A nanobody against a MerR-type helix-turn-helix protein

A lone cysteine sits on one helix of this target, with leucines for neighbours and acidic residues a little farther out. The target is an HTH merR-type domain-containing protein from Lactobacillaceae, possibly just one domain of it, and the binder is a 118-residue nanobody. Everything said here about structures and binding comes from computation, not measurement.

Target sequence: MAYSIGQVAEKTGLSSYTLRYYDKEGLMPFVHRGNGGRREFTENDMDFVDLISCLKETGMSLKEIRDFVKYVNGRQYYFGRTISYV

Starting nanobody: QVQLQESGGGLVQAGGSLRLSCAASGTTQRFFRMGWYRQAPGKERELVAGIIVEIFILYADSVKSRFTISRDNAKNTVYLQMNSLKPEDTAVYYCAAIAYDGRYKLYWGQGTQVTVSS

Predicted structure:
């Protein structure tokens, strides 16, 4: 199932502006774009958005969060229902 | 319901050591991130040390080489070994954890006082 950015905003409680900001800052490189260039969020992507928000609340800098995202994206680690340990 | 309980705080002289423990309970088996934060009087809460998925560890610059974070997944417990303590390390230390319970959520402990006398 795929969600629009507006649907993700509604479900996560984040503003669409915040989600676009996360995208602009390179925090969501894993989100696919469908035909017409629209972002298509999966359930796992929404869990990851929640995780990013938690990391920001704990005081991680944007740079630190980007480093983390690049690390897990390149190594196929992430947490939640789709996280696997290697 | 997830609960975090800190222990190990107290009064110590400068140059001394303390080991803080944070035990987690409340049915969540896997914590994505556990970490330590501190808040001194009149200051904002700041990250001291954090561990994410056992392989992504962060330290504040002011505590590098003196503090070590570690984790015992079997006990759902995170530790902070604090060596070479300085008066500026005096603060309330908070444990925090990010856990998945239908969604990722951030949980905080109640805090434990660490006081470093000169």
């Amino acid at each position: 199932m795929a969600y629009s950015i507006g649907q993700v905003a509604e479900k996560t409680g984040l503003s669409s502006y915040t989600l676009r900001y996360y995208d602009k800052e390179g925090l969501m490189p894993f989100v696919h774009r469908g035909n017409g260039g629209r972002r298509e969020f999966t359930e796992n992507d929404m869990d990851f958005v929640d995780l990013i928000s938690c990391l920001k609340e704990t005081g991680m800098s944007l740079k630190e969060i980007r480093d983390f995202v690049k690390y897990v994206n390149g190594r196929q680690y992430y947490f939640g229902r789709t996280i696997s340990y290697v | 319901q997830v609960q975090l309980q800190e222990s190990g705080g107290g009064l110590v002289q400068a140059g001394g050591s303390l080991r803080l423990s944070c035990a987690a309970s409340g049915t969540t088996q896997r914590f994505f991130r556990m970490g330590w934060y501190r808040q001194a009087p009149g200051k904002e809460r700041e990250l001291v040390a954090g561990i994410i998925v056992e392989i992504f560890i962060l330290y504040a610059d002011s505590v590098k080489s003196r503090f070590t974070i570690s984790r015992d997944n079997a006990k759902n417990t995170v530790y902070l070994q604090m060596n070479s303590l300085k008066p500026e390390d005096t603060a309330v230390y908070y444990c925090a954890a990010i856990a998945y319970d239908g969604r990722y959520k951030l949980y905080w402990g109640q805090g434990t006082q660490v006081t470093v006398s000169s």

Numbering runs sequentially along each chain, not by an antibody scheme. The cysteine is the target's C54. At the start, the nanobody's CDR3 loop lies along that helix, CDR2 covers target M60, F68 and Y71, and framework Y37 hydrogen-bonds to target T58. Each candidate adds substitutions to the running best and is compared with it.

Candidate 1. Would I regret ordering F31->L with I98->D? Prediction: probably, as binding gets far worse and no reliable pose emerges. F31 in CDR1 has no steady contact to lose, but I98 in CDR3 rests on target L51, C54 and L55. A charge on that greasy patch is the likelier culprit. The starting design stays.

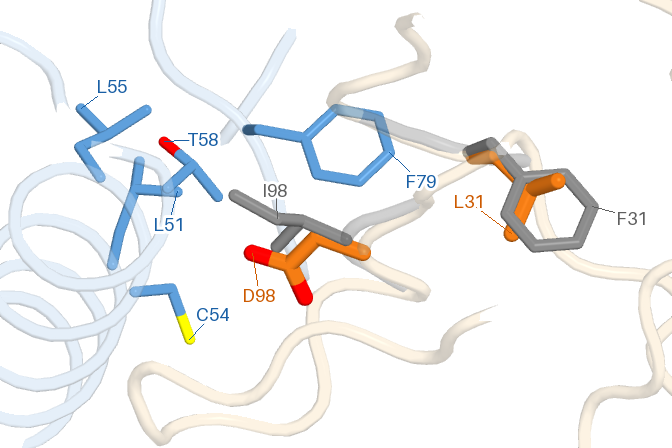
I98->D and F31->L laid onto the earlier pose near target L51, C54 and L55, with old side chains gray, new ones orange and target residues blue. Throughout, dashed lines are the polar contacts of just the one model drawn; the discussion ignores those that don't recur across predictions.

Candidate 2. Are L58->N and Y104->N likely to strengthen binding? Prediction: no, they probably weaken it greatly, leaving no trustworthy pose. L58 in CDR2 lies against target M60 and E64, and Y104 in CDR3 against target D47, D50 and L51. Small, polar asparagines presumably cover these surfaces poorly. Neither is kept.

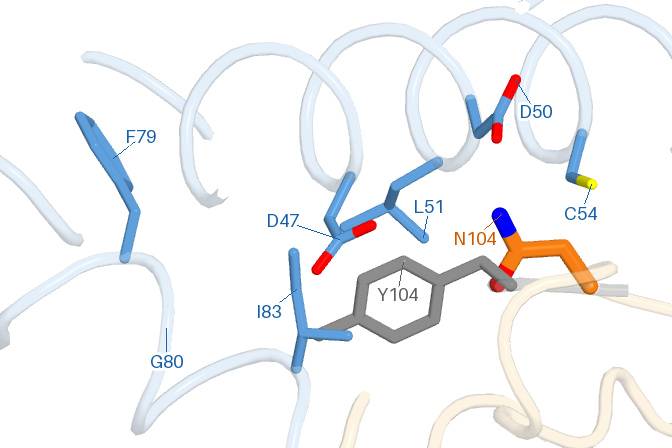
Y104->N beside target D47, D50 and L51.

Candidate 3. What is the verdict on R30->Y, I55->L and I98->V? Prediction: neutral. Position 30 in CDR1 goes from grazing the target to no steady contact. In CDR2, the new leucine keeps target Y71 but loses Y77, while V98 holds only target C54. A smaller hydrophobic residue seems tolerable at 98, but the running best is unchanged.

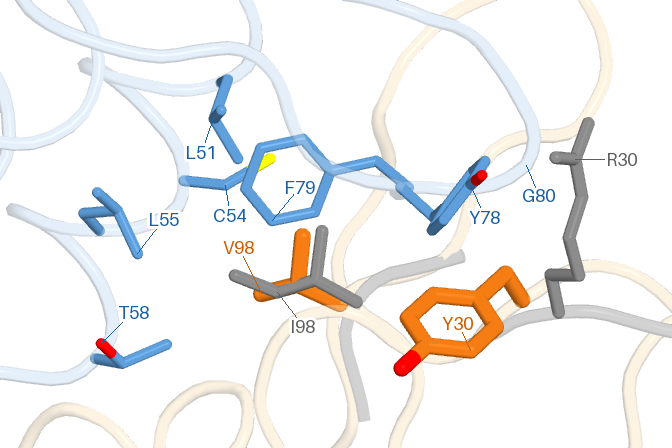
R30->Y and I98->V, with target L51, C54, L55 and F79.

Candidate 4. Will the target be bound less tightly after F32->D, I52->L and V53->I? Prediction: no, more tightly. The pose shifts, and CDR1 position 32 gives up target L51, F68 and I83. In CDR2, L52 adds target L55 to M60 and F68, and I53 reaches target F68, Y71 and Y77, where valine had no steady contact. Fuller hydrophobic packing by CDR2 may outweigh the losses, though no substitution is tested alone. This becomes the running best.

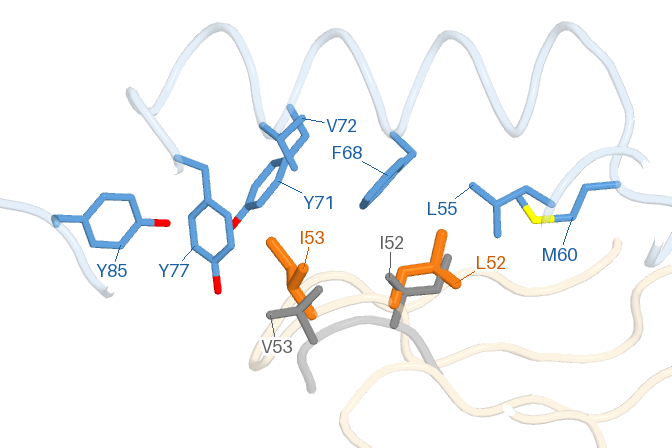
I52->L and V53->I among target L55, M60, F68, Y71 and Y77.

Candidate 5. Does the variant with I55->V, F56->Y and Y104->L hold the target more tightly? Prediction: seemingly yes. V55 still touches target Y71. Y56 in CDR2 lets go of target D67, keeps F68 and Y71, and adds a hydrogen bond to the F68 backbone. L104 trades target D47 and D50 for F79 while keeping L51, an oily setting that plausibly suits leucine. The nanobody's R33 gains a hydrogen bond to the target F79 backbone, and its Y100 leaves target D47. All three substitutions carry forward.

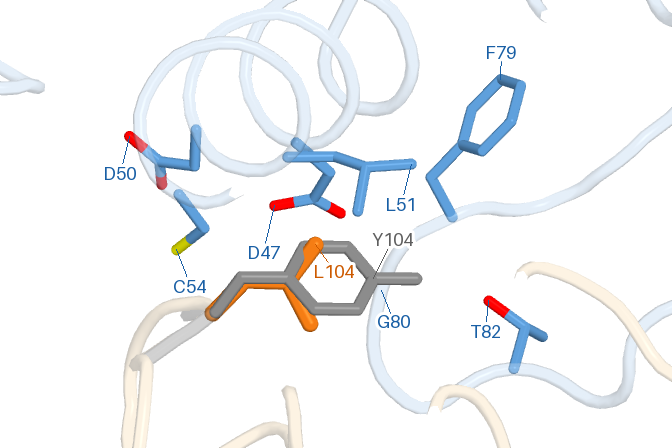
Y104->L near target D47, D50, L51 and F79.

Candidate 6. Which direction does binding move with Y100->W and R103->K? Prediction: nowhere; it stays about flat. Both CDR3 replacements do much the same job as before. Tryptophan lies on target G80 and R81, and lysine keeps the salt bridge to target D50 and the hydrogen bond to the T12 backbone, though it packs less against T12. The running best stays.

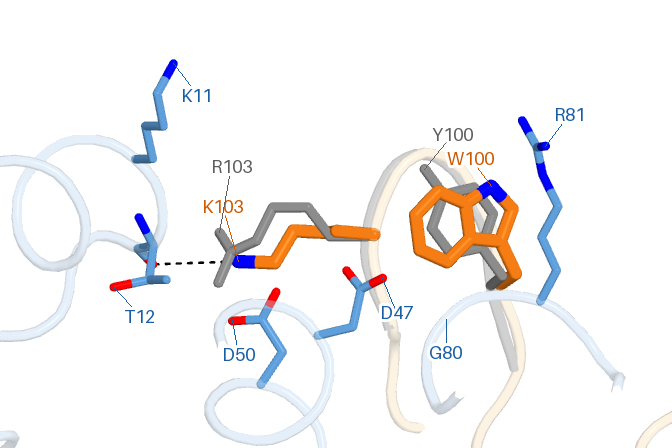
R103->K and Y100->W, with target T12, D50, G80 and R81.

Candidate 7. Would I regret ordering Y56->V, I98->W and L106->I? Prediction: probably; binding is much worse, with no dependable pose. Valine cannot reproduce Y56's ring packing on target F68 and Y71, and tryptophan may be too large for I98's place beside target C54. Isoleucine also reshapes CDR3 position 106, which lies on target C54, E57 and T58. Any of these could be responsible, and none is kept.

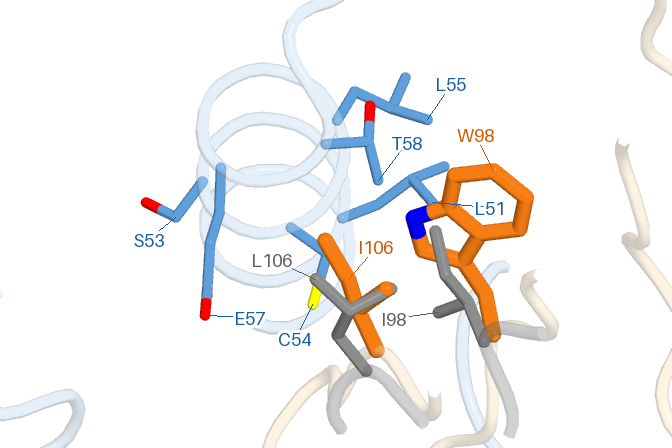
I98->W and L106->I laid onto the earlier pose near target L51, C54, E57 and T58.

Candidate 8. Are L58->D and Y100->F likely to strengthen binding? Prediction: no, they probably weaken it sharply. F100 keeps tyrosine's contacts with target G80 and R81. D58, however, puts a negative charge close to target E64, where leucine had packed, and the nanobody's L52 loses target M60. Repulsion is the natural reading. The pair is dropped.

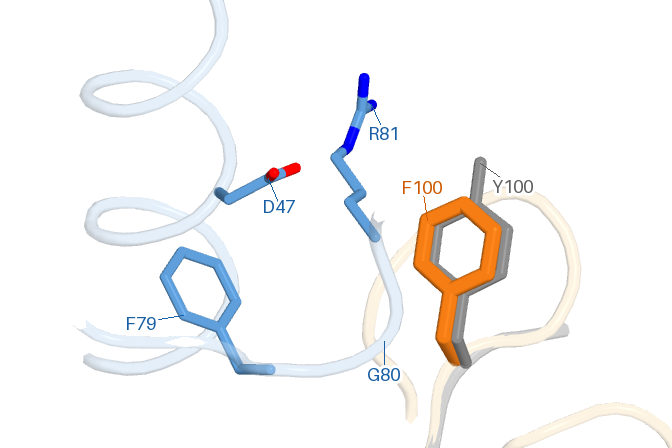
Y100->F beside target G80 and R81.

Candidate 9. What is the verdict on D32->F, L104->W and K105->Y? Prediction: strongly detrimental. F32 regains target L51 and F68, and W104 spreads over target D47, D50, L51 and G80, hydrogen-bonding to the D47 backbone. CDR3 position 105 only brushes target C54 either way. But the pose shifts, pulling I53 off target Y71 and I98 off target L51. The new rings may displace better packing than they supply. The running best stands.

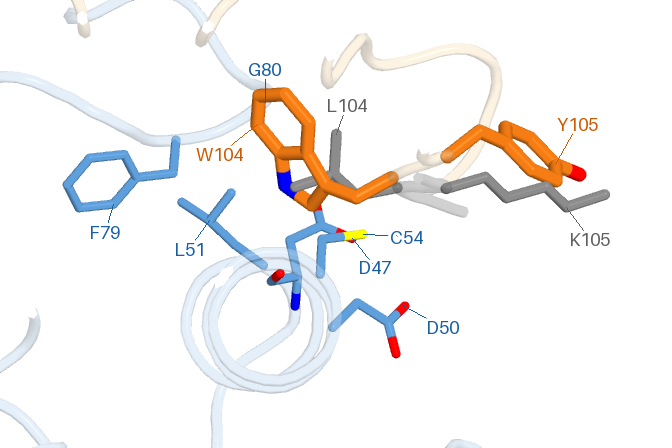
L104->W and K105->Y near target D47, D50, L51 and C54.

Candidate 10. Will the target be bound less tightly after Y100->H and R103->K? Prediction: yes, less tightly. H100 leaves target G80 and R81 and only grazes D47, while K103 loses both the salt bridge to target D50 and the hydrogen bond to T12. The same lysine keeps those bonds alongside tryptophan in candidate 6, so the difference points to histidine, perhaps too small and polar to seat the loop. Neither substitution is kept.

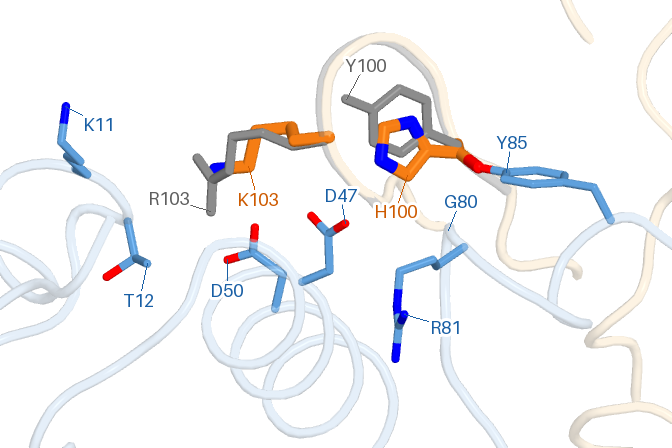
R103->K and Y100->H, with target T12, D47, D50, G80 and R81.

Candidate 11. Does the variant with R33->K and I98->R hold the target more tightly? Prediction: seemingly not; its grip loosens drastically and the pose becomes uncertain. R33 in CDR1 touches target L51 and F79, and lysine at least preserves its charge. Arginine at 98 brings a charge to target L51, C54 and L55, so, as in candidate 1, that position is the main suspect. The running best stays.

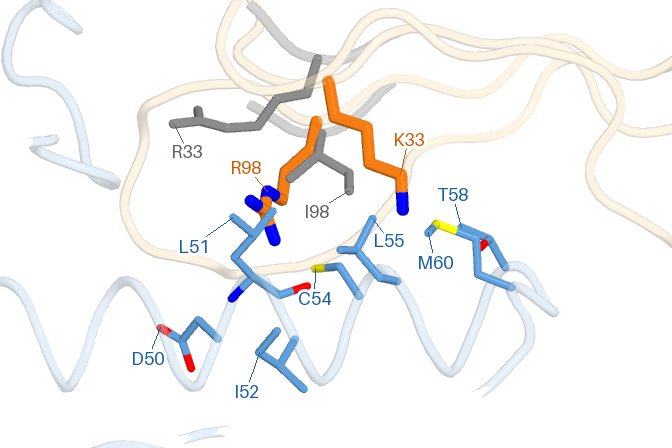
I98->R and R33->K laid onto the earlier pose near target L51, C54 and L55.

Candidate 12. Which direction does binding move with Y100->L and L106->G? Prediction: steeply downward. L100 finds no steady contact where tyrosine covered target G80 and R81. Glycine, having no side chain, abandons target E57 and T58 and scarcely reaches C54. CDR3 loses two footholds at once, which probably explains the drop. Both are discarded.

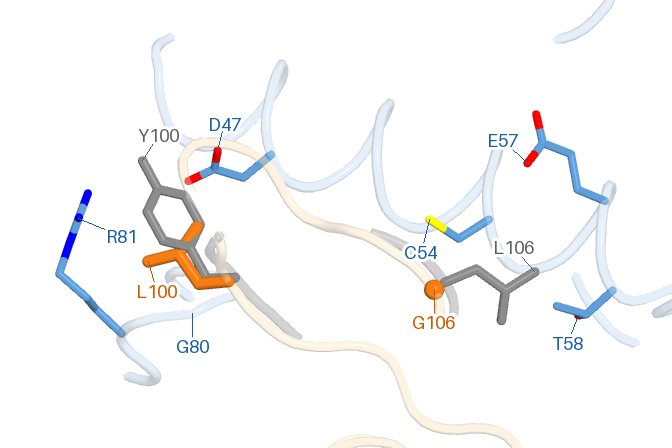
L106->G and Y100->L, with target C54, E57, T58, G80 and R81.

Candidate 13. Would I regret ordering I53->L with Y100->F? Prediction: not really; binding is about the same. L53 keeps target F68 and Y77 but loses Y71, and F100 stays on target R81. Tyrosine's hydroxyl seems dispensable at 100, which strengthens the case against L58->D in candidate 8. The running best is unchanged.

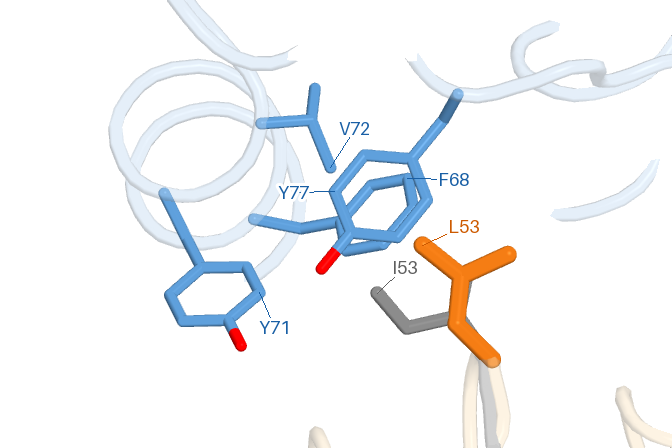
I53->L among target F68, Y71, V72 and Y77.

Candidate 14. Are R30->N and F31->I likely to strengthen binding? Prediction: yes, likely. Neither CDR1 position has a steady contact before or after, and R33 even loses its hydrogen bond to the target F79 backbone. The contacts do not explain this gain. Both substitutions join the running best.

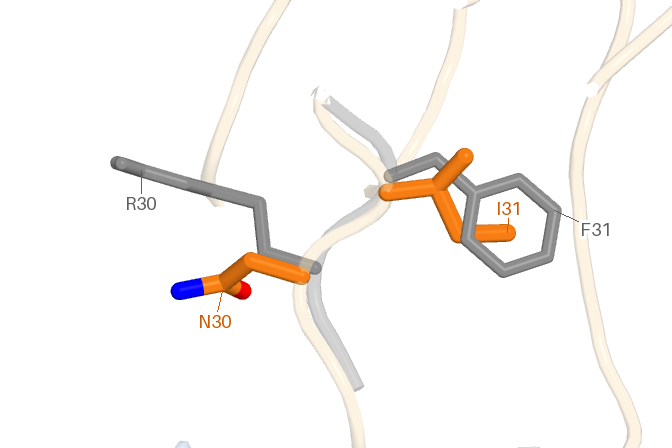
R30->N and F31->I, with no target residue close enough to be drawn.

Candidate 15. What is the verdict on L52->Y, Y56->D and L106->D? Prediction: severely detrimental, with no credible pose. Tyrosine may crowd L52's place among target L55, M60 and F68. One aspartate replaces the ring lying on target F68 and Y71, and the other brings a like charge toward target E57. Each is a plausible cause, and none carries forward.

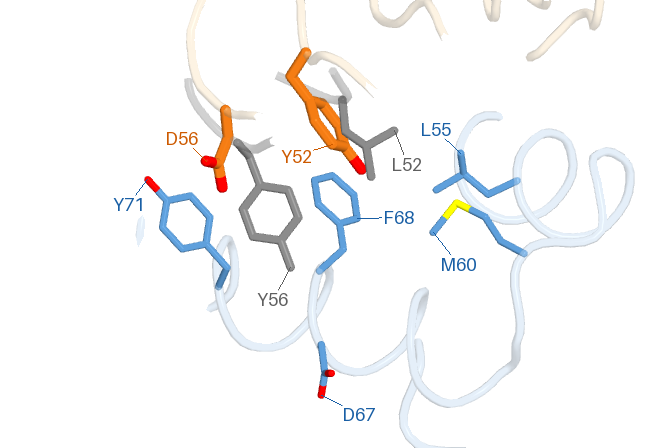
L52->Y and Y56->D laid onto the earlier pose near target L55, M60, F68 and Y71.

Candidate 16. Will the target be bound less tightly after R33->S and K105->Y? Prediction: no, more tightly. Serine only skims target L51, where arginine had packed, and position 105 still just brushes target C54. The gains appear elsewhere: the nanobody's D32 and Y100 settle on target F79, and framework L47 reaches target E64, though I98 loses target L55. Removing a long, charged side chain may let its neighbours close in, but the two substitutions cannot be separated. This is the new running best.

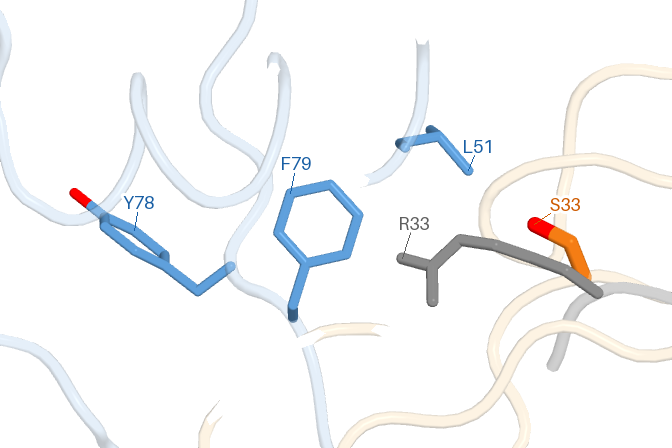
R33->S near target L51, Y78 and F79.

Candidate 17. Does the variant with Q29->L and D32->E hold the target more tightly? Prediction: seemingly not; its grip stays similar. CDR1 position 29 has no steady contact in either form. Like D32, glutamate hydrogen-bonds to target Y77 and touches F79, and it swaps packing on Y77 for a hydrogen bond to the G80 backbone. Either acid appears to serve, and the running best stays.

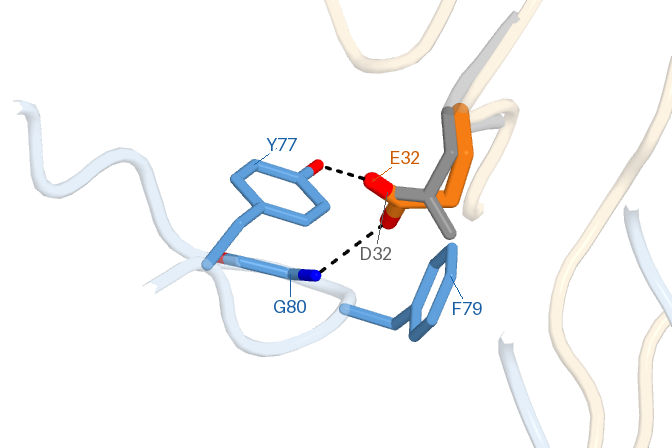
D32->E beside target Y77, F79 and G80.

Candidate 18. Which direction does binding move with N30->D, D32->N and Y100->W? Prediction: it stays roughly level. D30 turns a glancing contact into a salt bridge with target R81. N32 trades the hydrogen bond to target Y77 for one to the F79 backbone, and W100 covers target D47, G80 and R81 but leaves F79, as does L104. Gains and losses may simply cancel. None is kept.

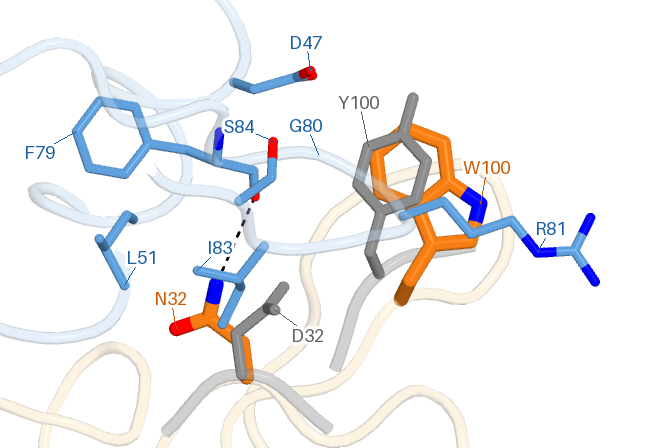
Y100->W and D32->N, with target D47, F79, G80 and R81.

Candidate 19. Would I regret ordering N30->G, E54->N and L104->P? Prediction: probably; binding gets worse. Position 30 loses its faint contact, and N54 in CDR2 gives up glutamate's salt bridge to target R81. Proline lacks the backbone NH that may underlie L104's hydrogen bond to target D50. The pose shifts, moving position 104 from target D50, L51 and F79 to F30, F48, V72 and N73. The running best stays.

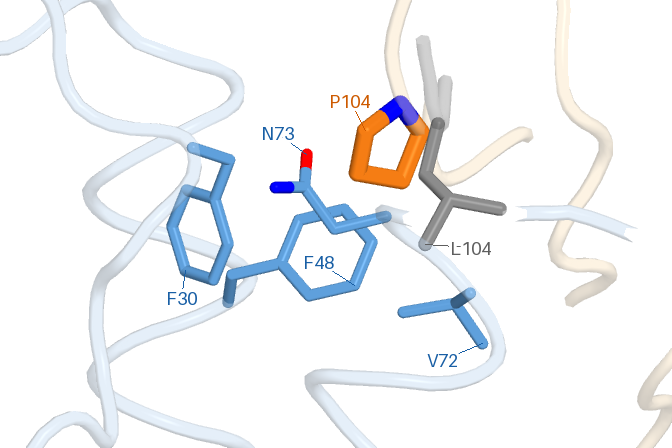
L104->P, with the old binder laid onto the new pose, near target F30, F48, V72 and N73.

The best design overall is candidate 16, which collects the substitutions of candidates 4, 5, 14 and 16. It is predicted to bind far better than the start, with a confidently modelled interface.

Final nanobody: QVQLQESGGGLVQAGGSLRLSCAASGTTQNIDSMGWYRQAPGKERELVAGILIEVYILYADSVKSRFTISRDNAKNTVYLQMNSLKPEDTAVYYCAAIAYDGRLYLYWGQGTQVTVSS

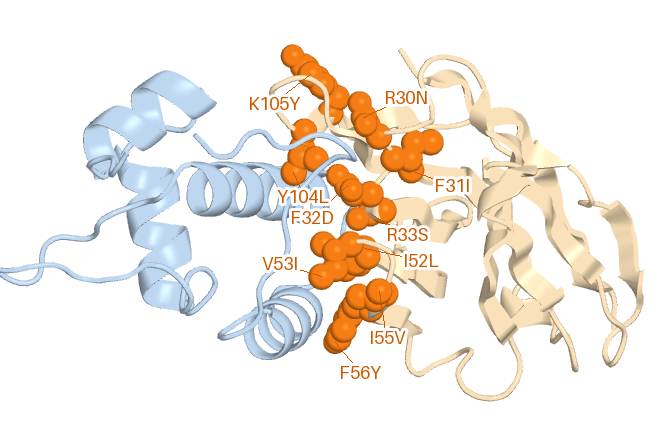
The whole final complex, with the target pale blue, the nanobody pale orange and side chains that differ from the start as orange spheres.

So what does this target want? The predictions favor two well-fitted hydrophobic patches. In CDR3, medium-sized aliphatic residues at 98, 104 and 106 cover target L51, C54, T58 and F79. In CDR2, aliphatic residues at 52, 53 and 55 and an aromatic ring at 56 cover target L55, M60, F68, Y71 and Y77, with leucine at 58 against target E64. Framework Y37, R45, L47 and W108 add support around target E57, T58, M60 and E64.

At the rim, the predictions favor a positive residue at 103 for target D50, a tyrosine, phenylalanine or tryptophan at 100 for the loop around target G80, and a polar residue at 32. The best design also pairs E54 with target R81 and has a small serine at 33.

They disfavor charge or great bulk at 98, acids facing target E57 or E64, stripping the side chain from 106, histidine or leucine at 100, and asparagine, tryptophan or proline at 104. These warnings are inferences from substitutions made in groups. Extra contacts alone are no guide, since a larger side chain can touch more of this target while predicted binding falls.